Student: The target is an archaeal DUF424 domain-containing protein: MSWFFIKLHTSPNGVVLAVCDAELLGKTIEAEDGLKLEVSEKFYGGEKVDEEELIRLLSEASFSNLLGEKAVKIAIDNGFAHPNSVISFGGVPHLIIMHL

The starting nanobody, numbered sequentially along its chain, is: QVQLQESGGGLVQAGGSLRLSCAASGGTFLIYIMGWFRQAPGKEREFVAASNLDDGSTYYADSVRGRFTISRDNAKNTVYLEMNSLKPEDTAVYYCAATALPYDGRITERTAHFWGQGTQVTVSS

Backbone model:
């Protein structure tokens, strides 16, 4: 069973659903050129959810930011985005979904 | 859709100054880094400067450090590039770029999610 951390970020301009694979939270991903991505609790640290709840949240979200092989695969397999929209940072897939 | 619109380009004498603006608009979004690239004729597009919109950190290419300053107005979703002591080799199309990836560092061609159409800067001798 796969687990994910999710967090909603609310602003006057809208709501972003941040998602990461649970095992990534708190880690630092390093790319070439010495660029570093901290998978920080500030952005990704929120509720822990399973796949079924993640799919529900993605179906309701206006804007989503997904980090991780498992989260990105779920989004692609359920038709929320095309594989060509996926980028990679240090070997870890990343996906932005803009609904509406 | 996020849209980036540059303004402020033009013709300027060597040693002069120019200020570029890039306004972000469209949809709901959360952008983490905005910055500037430039492309001279016949050359590859290169990084110029970036600002982390969350913590205010700034990054500069070595060729512009000390001469260019990036700043931001988060209320307007706008970044500025103040260009001083301009040289003929600064002549280029300047592109605004932005990423939704929350990392430390400059934007790269591969990590930029959004691009502007570019604004021409020409520095005459």

Tutor: Every structure and outcome we discuss is a computational prediction rather than a measurement.

Student: The first step edits the binder with F29L/L101F/T111S. What happens?

Tutor: It is predicted to be neutral, so the starting sequence remains the working design. In CDR1, L29 keeps target F63 and adds N13 and G14. In CDR3, F101 trades target I87 for L37, while S111, a methyl group short of threonine, only grazes target F89. Binder L30 and F114 also lose packing, so gains and losses may cancel.

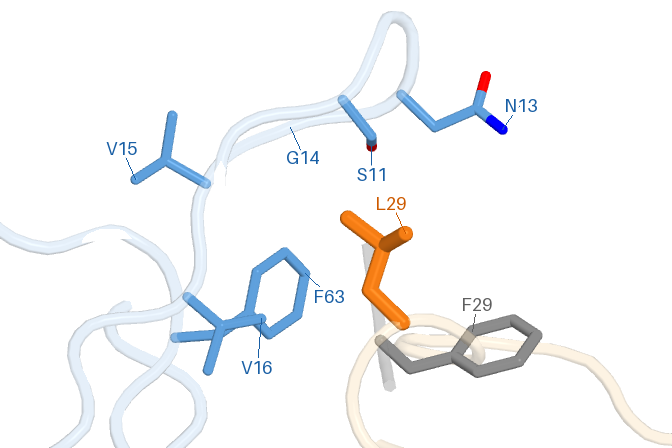
F29L near target N13, G14 and F63, with the old side chain gray, the new one orange and the target blue. In every panel, a dashed line is a polar contact in that particular model; the description keeps to bonds found in a majority of the models.

Student: What about R106L/R110K in CDR3?

Tutor: This is predicted to be deleterious, and no reliable pose emerges. Binder R106 hardly meets the target, but R110 forms a salt bridge with target E32. Lysine keeps the charge, so arginine's reach and broader hydrogen bonding may matter, though R106L could also be responsible.

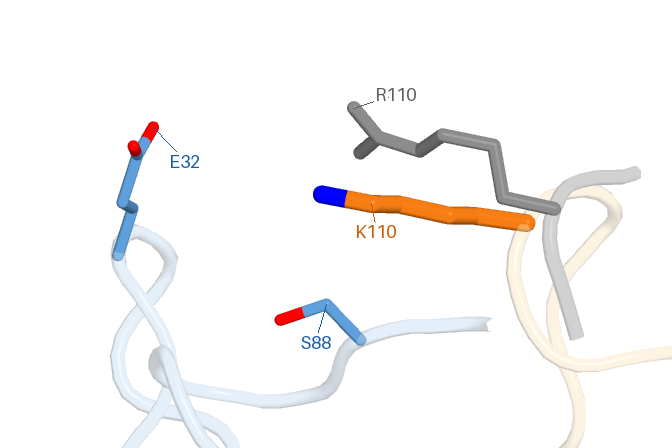
R110K near target E32 and S88.

Student: And Y103R/I107L/R110S?

Tutor: The modelled interface deteriorates, again without a dependable pose. Binder Y103 lies against target L35, L37 and F89, a greasy patch that probably suits a charged arginine poorly. S110 also gives up the charge that pairs with target E32, while binder I107 has no lasting contact to lose.

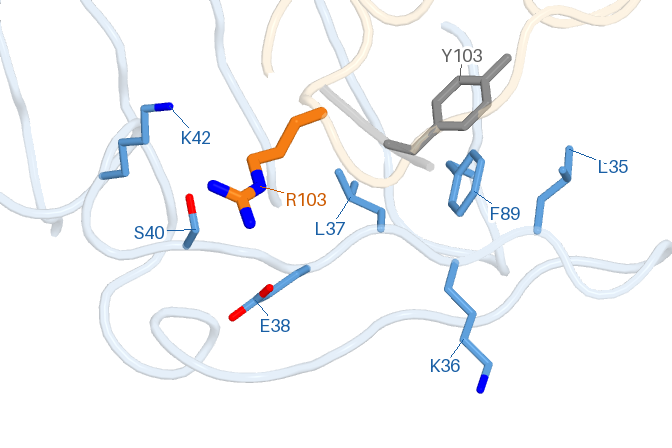
Y103R, laid onto the earlier design's pose, near target L35, L37 and F89.

Student: How does F29A/S57T/Y103L fare?

Tutor: The modelled interface improves greatly, and this becomes the working design. Despite being smaller, A29 touches target N13 and G14 as well as F63. Binder framework residue N77 gains a hydrogen bond to target N13, and binder F114 now packs against target I96. L103 keeps target L35 and F89 but drops L37, and position 57 in CDR2 makes no stable contact either way. Alanine may let CDR1 settle closer, although no edit is isolated.

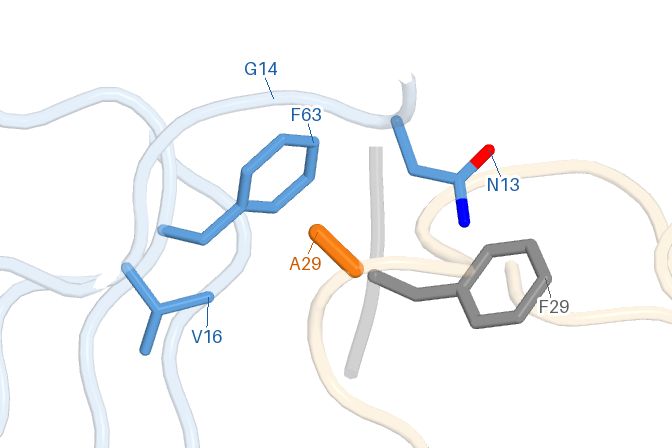
F29A near target N13, G14, V16 and F63.

Student: What does G27V/H113D do to that design?

Tutor: It is predicted to be strongly deleterious. V27 packs against target F63 and binder G26 gains a backbone hydrogen bond to target N13, but binder A29 loses all its packing, suggesting that CDR1 shifts. In CDR3, H113 rests on target I87 and I96, whereas the charged D113 only brushes I96.

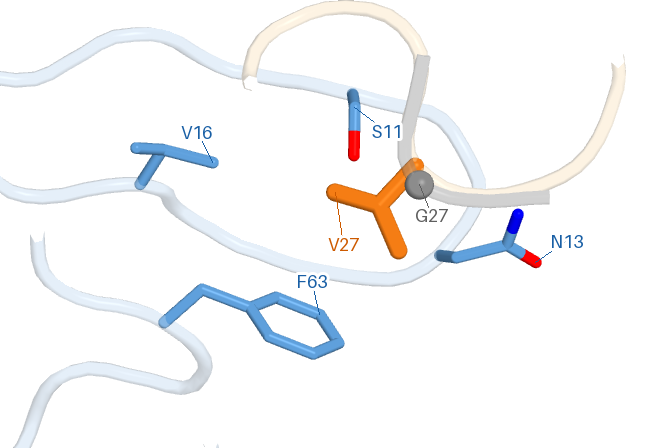
G27V, with the old binder laid onto the new pose, near target N13, V16 and F63.

Student: Suppose we make R106G/T108I.

Tutor: The modelled interface deteriorates. I108 turns a glancing contact with target L35 into real packing, while G106 loses arginine's faint touch on that residue. The contacts don't explain the decline, though glycine might loosen CDR3.

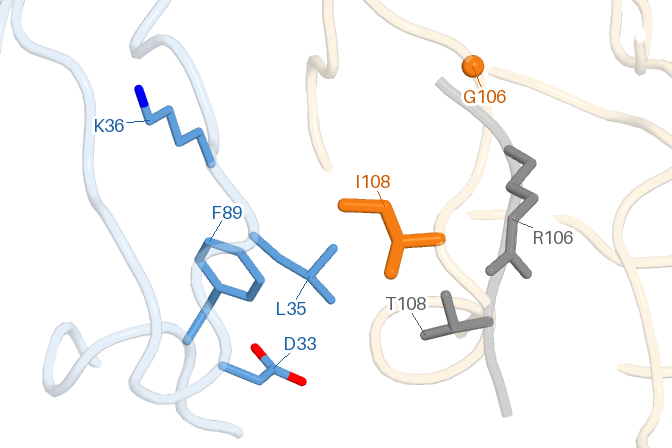
T108I/R106G near target D33, L35 and F89.

Student: What comes of L30V/L103P/F114Y?

Tutor: Together they are predicted to be deleterious. Binder L30 spans target V16, F63, I96 and M98, and the shorter valine misses V16. P103 leaves target L35 and F89 for F43, and Y114 only skims I96 and M98. Binder L101 and H113 lose packing too, and the salt bridge from binder D54 to target K42 goes, so the disruption looks widespread.

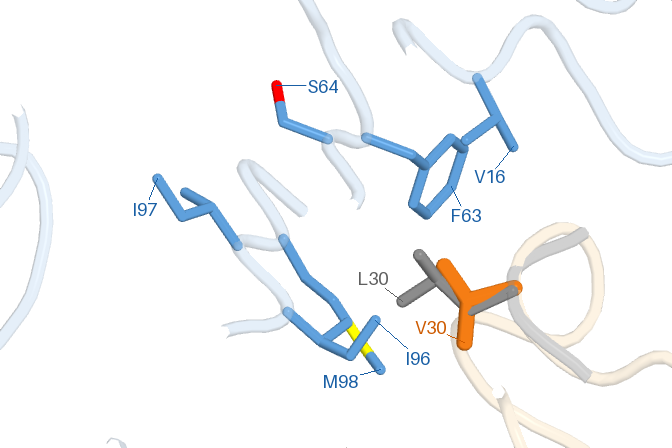
L30V near target V16, F63, I96 and M98.

Student: And A29P/T57S/L103Y?

Tutor: The modelled interface deteriorates sharply. P29 touches the same target residues as alanine, and S57 stays clear of the target. Y103 swaps target F89 for L37, which binder P102 loses. These modest changes hardly explain so large a drop. Proline's constrained backbone may suit CDR1 badly, but that is an inference.

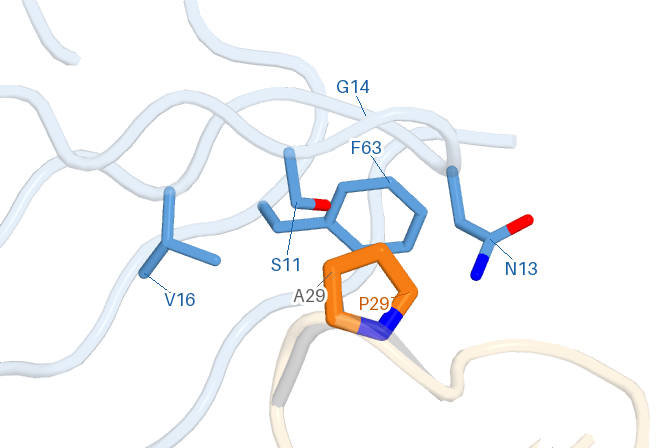
A29P near target N13, G14 and F63.

Student: How about T28N/L30S/D104E?

Tutor: That is predicted to be highly deleterious, with no trustworthy pose. A small, polar serine probably cannot cover the hydrophobic surface that binder L30 occupies. E104 retains a negative charge at a position close to target E38, and binder T28 has only a slight contact with target N13 to lose.

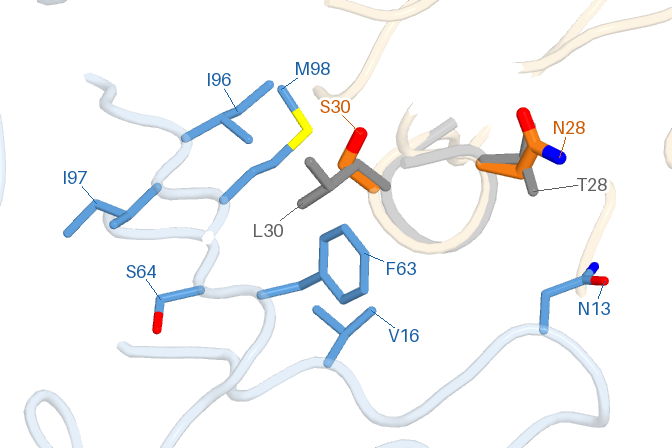
L30S/T28N near target N13, V16, F63, I96 and M98.

Student: What happens with D54L/T108L?

Tutor: The modelled interface deteriorates badly. In CDR2, L54 cannot keep aspartate's salt bridge to target K42. L108 loses threonine's light contacts with target D33 and L35, and binder L103 slips off L35 too. Neither new leucine finds a steady partner, so both may be left exposed to water. Which loss matters is unclear.

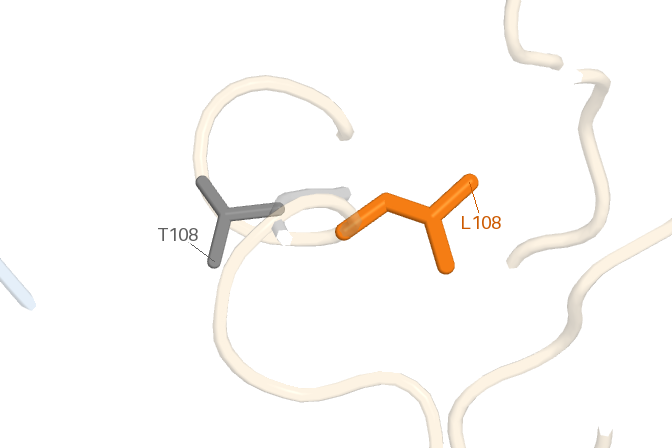
T108L, with the old binder laid onto the new pose and no target residue close enough to draw.

Student: And L103T/F114N?

Tutor: The pair is predicted to be deleterious. T103 touches target L37 in place of L35 and F89, and N114 loses phenylalanine's packing against target I96. Both edits put smaller, more polar side chains opposite hydrophobic ones, which probably buries less nonpolar surface.

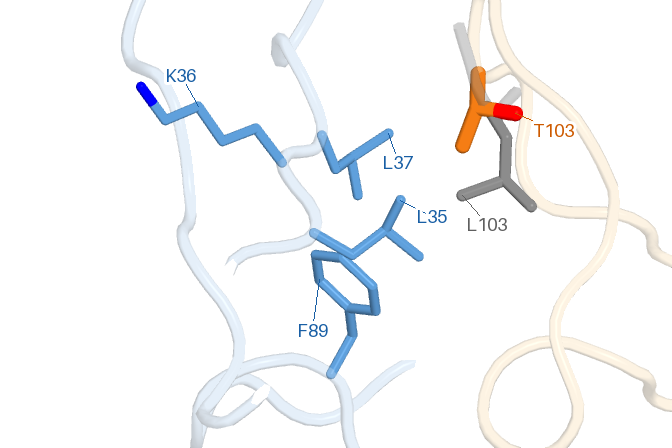
L103T near target L35, L37 and F89.

Student: What is the effect of A100S/L103F/R106Q?

Tutor: Here the modelled interface deteriorates. S100 keeps alanine's backbone hydrogen bond to target N65 and its packing on I96, and Q106 loses just a marginal contact. F103 exchanges target L35 and F89 for L37, which binder P102 loses. An aromatic ring alone apparently doesn't guarantee covering that patch.

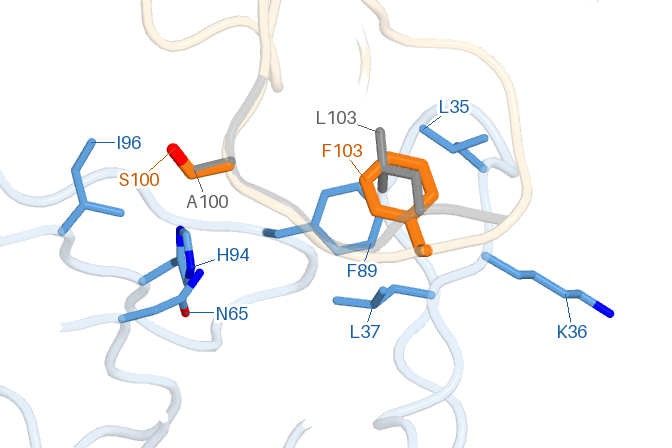
A100S/L103F near target L35, L37, N65, F89 and I96.

Student: What about A29D/L30G in CDR1?

Tutor: It is predicted to be severely deleterious, and the binder finds no convincing pose. Aspartate brings a charge to a site beside target F63, while glycine removes the whole side chain that reaches target V16, F63, I96 and M98. Either could plausibly unseat the loop.

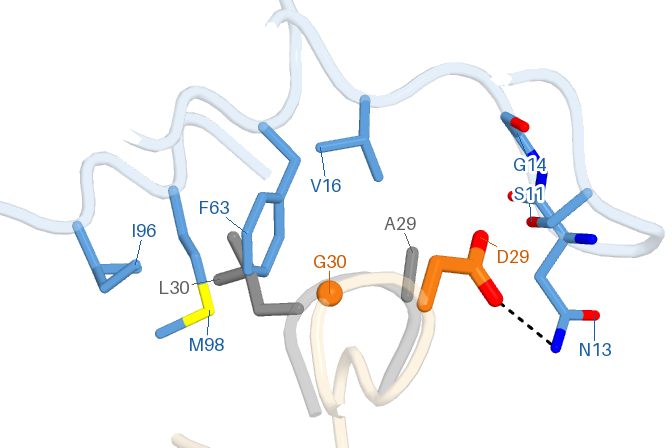
A29D/L30G near target N13, G14, V16, F63, I96 and M98.

Student: And A29K/L101Y/R110V?

Tutor: The modelled interface deteriorates heavily, leaving no reliable pose. Lysine is long and charged where alanine fits neatly, and tyrosine adds bulk where binder L101 meets target H94. Valine cannot form R110's salt bridge, which in the working design goes to target D33. The blame cannot be divided among them.

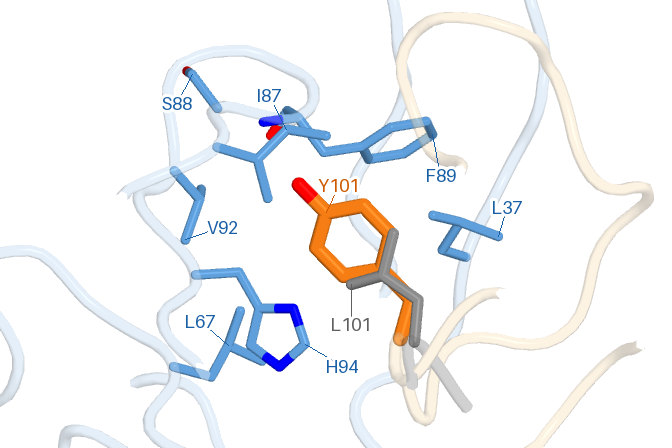
L101Y near target L37, I87, F89 and H94.

Student: How does D54S/L103Y turn out?

Tutor: It is predicted to be beneficial, and becomes the working design. Y103 covers target L35, L37 and F89 together. Binder L101 gains packing on target F89, and binder R110 adds a hydrogen bond to the backbone of target S88. S54 gives up the salt bridge to target K42, so that bridge appears dispensable. Tyrosine also appears in the unfavorable A29P/T57S/L103Y, so its value probably depends on the rest of the binder.

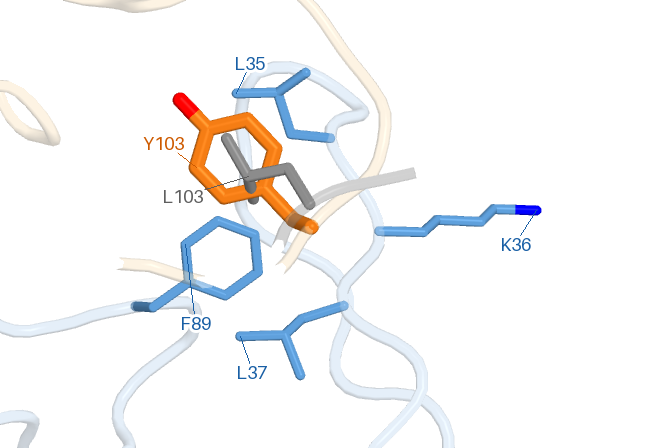
L103Y near target L35, L37 and F89.

Student: From there, what does L101S/R110T/T111S do?

Tutor: The modelled interface deteriorates markedly. Binder L101 packs against target I87, F89 and H94, whereas serine scarcely reaches H94. T110 manages a hydrogen bond to target D33, but loses the salt bridge and the bond to S88. S111 largely lets go of target F89, and binder F114 loses target I96. Shortening these side chains seems to loosen CDR3's hold.

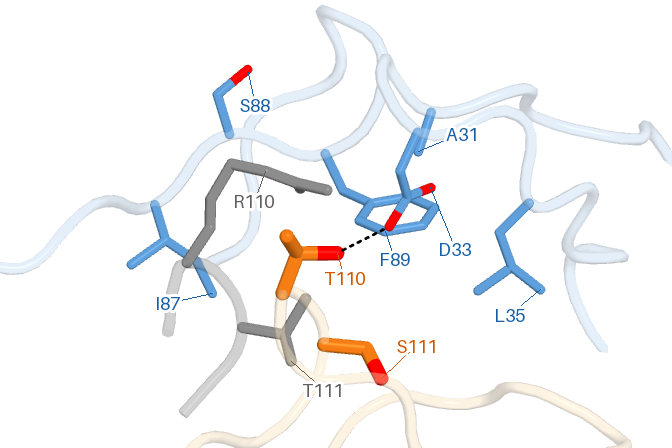
R110T/T111S near target D33, I87, S88 and F89.

Student: And T28S/A29L/F114Y?

Tutor: This step is predicted to be strongly deleterious. L29 keeps alanine's partners, but binder L30 loses target V16 and binder N77 loses its bond to target N13, perhaps because the added bulk shifts CDR1. S28 drops a faint contact with N13. Y114 no longer holds target I96 and M98, and binder R110 loses its bond to target S88.

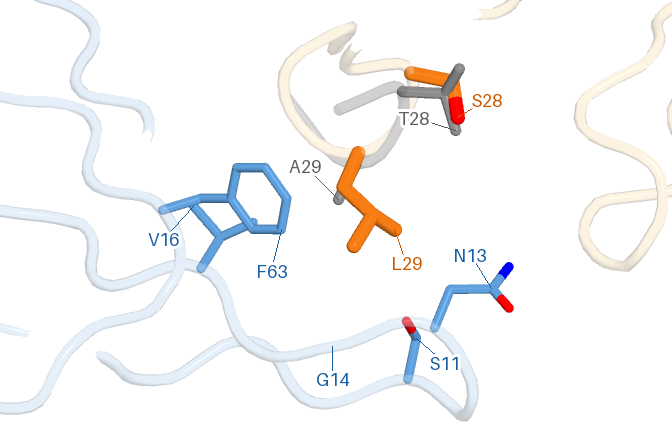
A29L/T28S near target N13, G14, V16 and F63.

Student: What follows from L30Y/P102Y/F114Y?

Tutor: The modelled interface deteriorates greatly. Y30 retains all of leucine's partners, so the visible damage lies in CDR3. Binder P102 sits against target L37, F43 and Y44, while Y102 keeps only F43 and adds S40. Y114 again loses its packing, binder Y103 leaves target F89, and binder R110 loses both polar contacts. Proline's compact, rigid ring may help shape this loop.

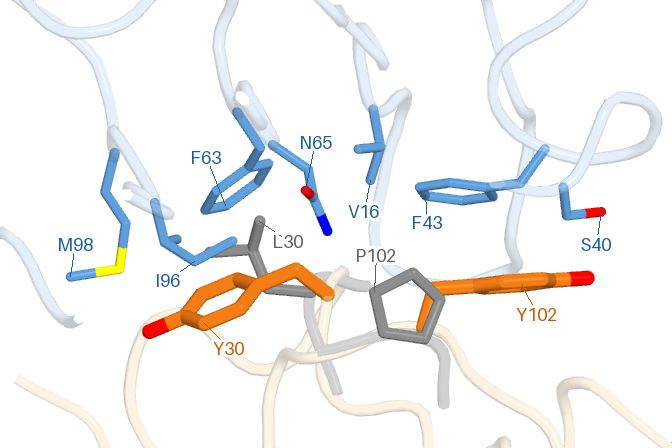
L30Y/P102Y near target V16, S40, F43, F63, I96 and M98.

Student: And L30V/H113Q?

Tutor: These edits are predicted to be deleterious. V30 keeps target F63 and I96 but falls short of V16 and M98. Q113 preserves histidine's hydrogen bond to target H94 and its packing on I87, yet loses I96, as does binder F114. Binder R110's bond to target S88 also goes. A new contact between binder V2 and target M98 apparently doesn't compensate.

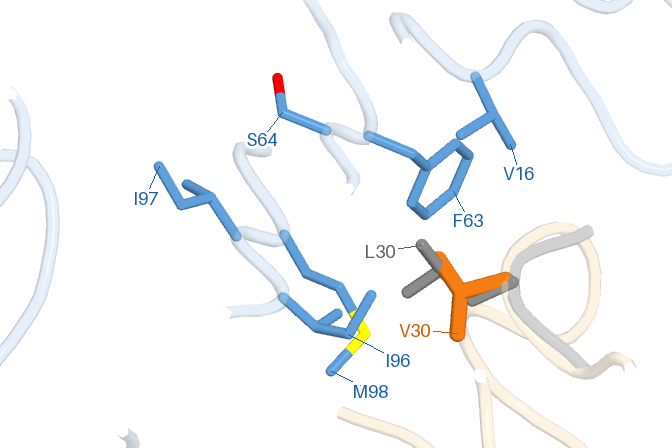
L30V near target V16, F63, I96 and M98.

Student: Which design is best overall, and what does this target want?

Tutor: The best carries F29A/D54S/S57T relative to the start, with Y103 restored. Its interface is confidently modelled and predicted to be far better: QVQLQESGGGLVQAGGSLRLSCAASGGTALIYIMGWFRQAPGKEREFVAASNLSDGTTYYADSVRGRFTISRDNAKNTVYLEMNSLKPEDTAVYYCAATALPYDGRITERTAHFWGQGTQVTVSS

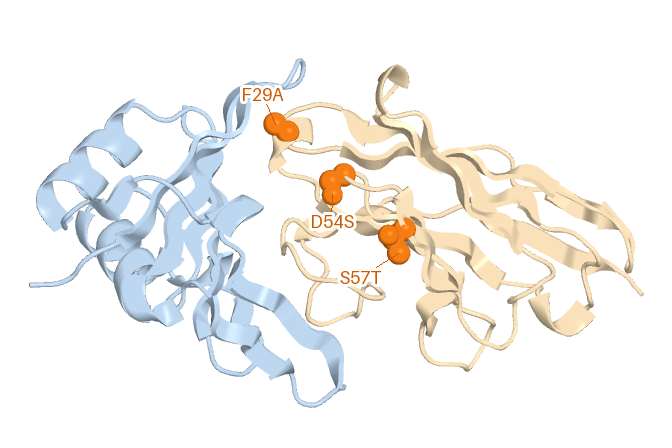
The whole final complex, with the target pale blue, the binder pale orange and side chains that differ from the start as orange spheres.

Tutor: The predictions favor broad hydrophobic coverage by CDR1 and CDR3, though grouped edits leave individual preferences uncertain. In CDR1, they favor a small alanine at 29 against target N13, G14 and F63, and a leucine at 30 long enough to span target V16, F63, I96 and M98.

In CDR3, they favor binder L101, Y103 and T111 around target F89, a compact P102 against target L37, F43 and Y44, and binder H113 and F114 over target I96. Arginine at 110 reaches both target D33 and the S88 backbone. Further hydrogen bonds run from binder N77 to target N13, from the binder's A100 backbone to target N65, and from binder H113 to target H94. Position 54 can do without its salt bridge.

The predictions argue against charge, proline or extra bulk at binder position 29, shorter side chains at 30, 101 and 110, a large residue at 102, and added polarity at 114, even tyrosine's hydroxyl.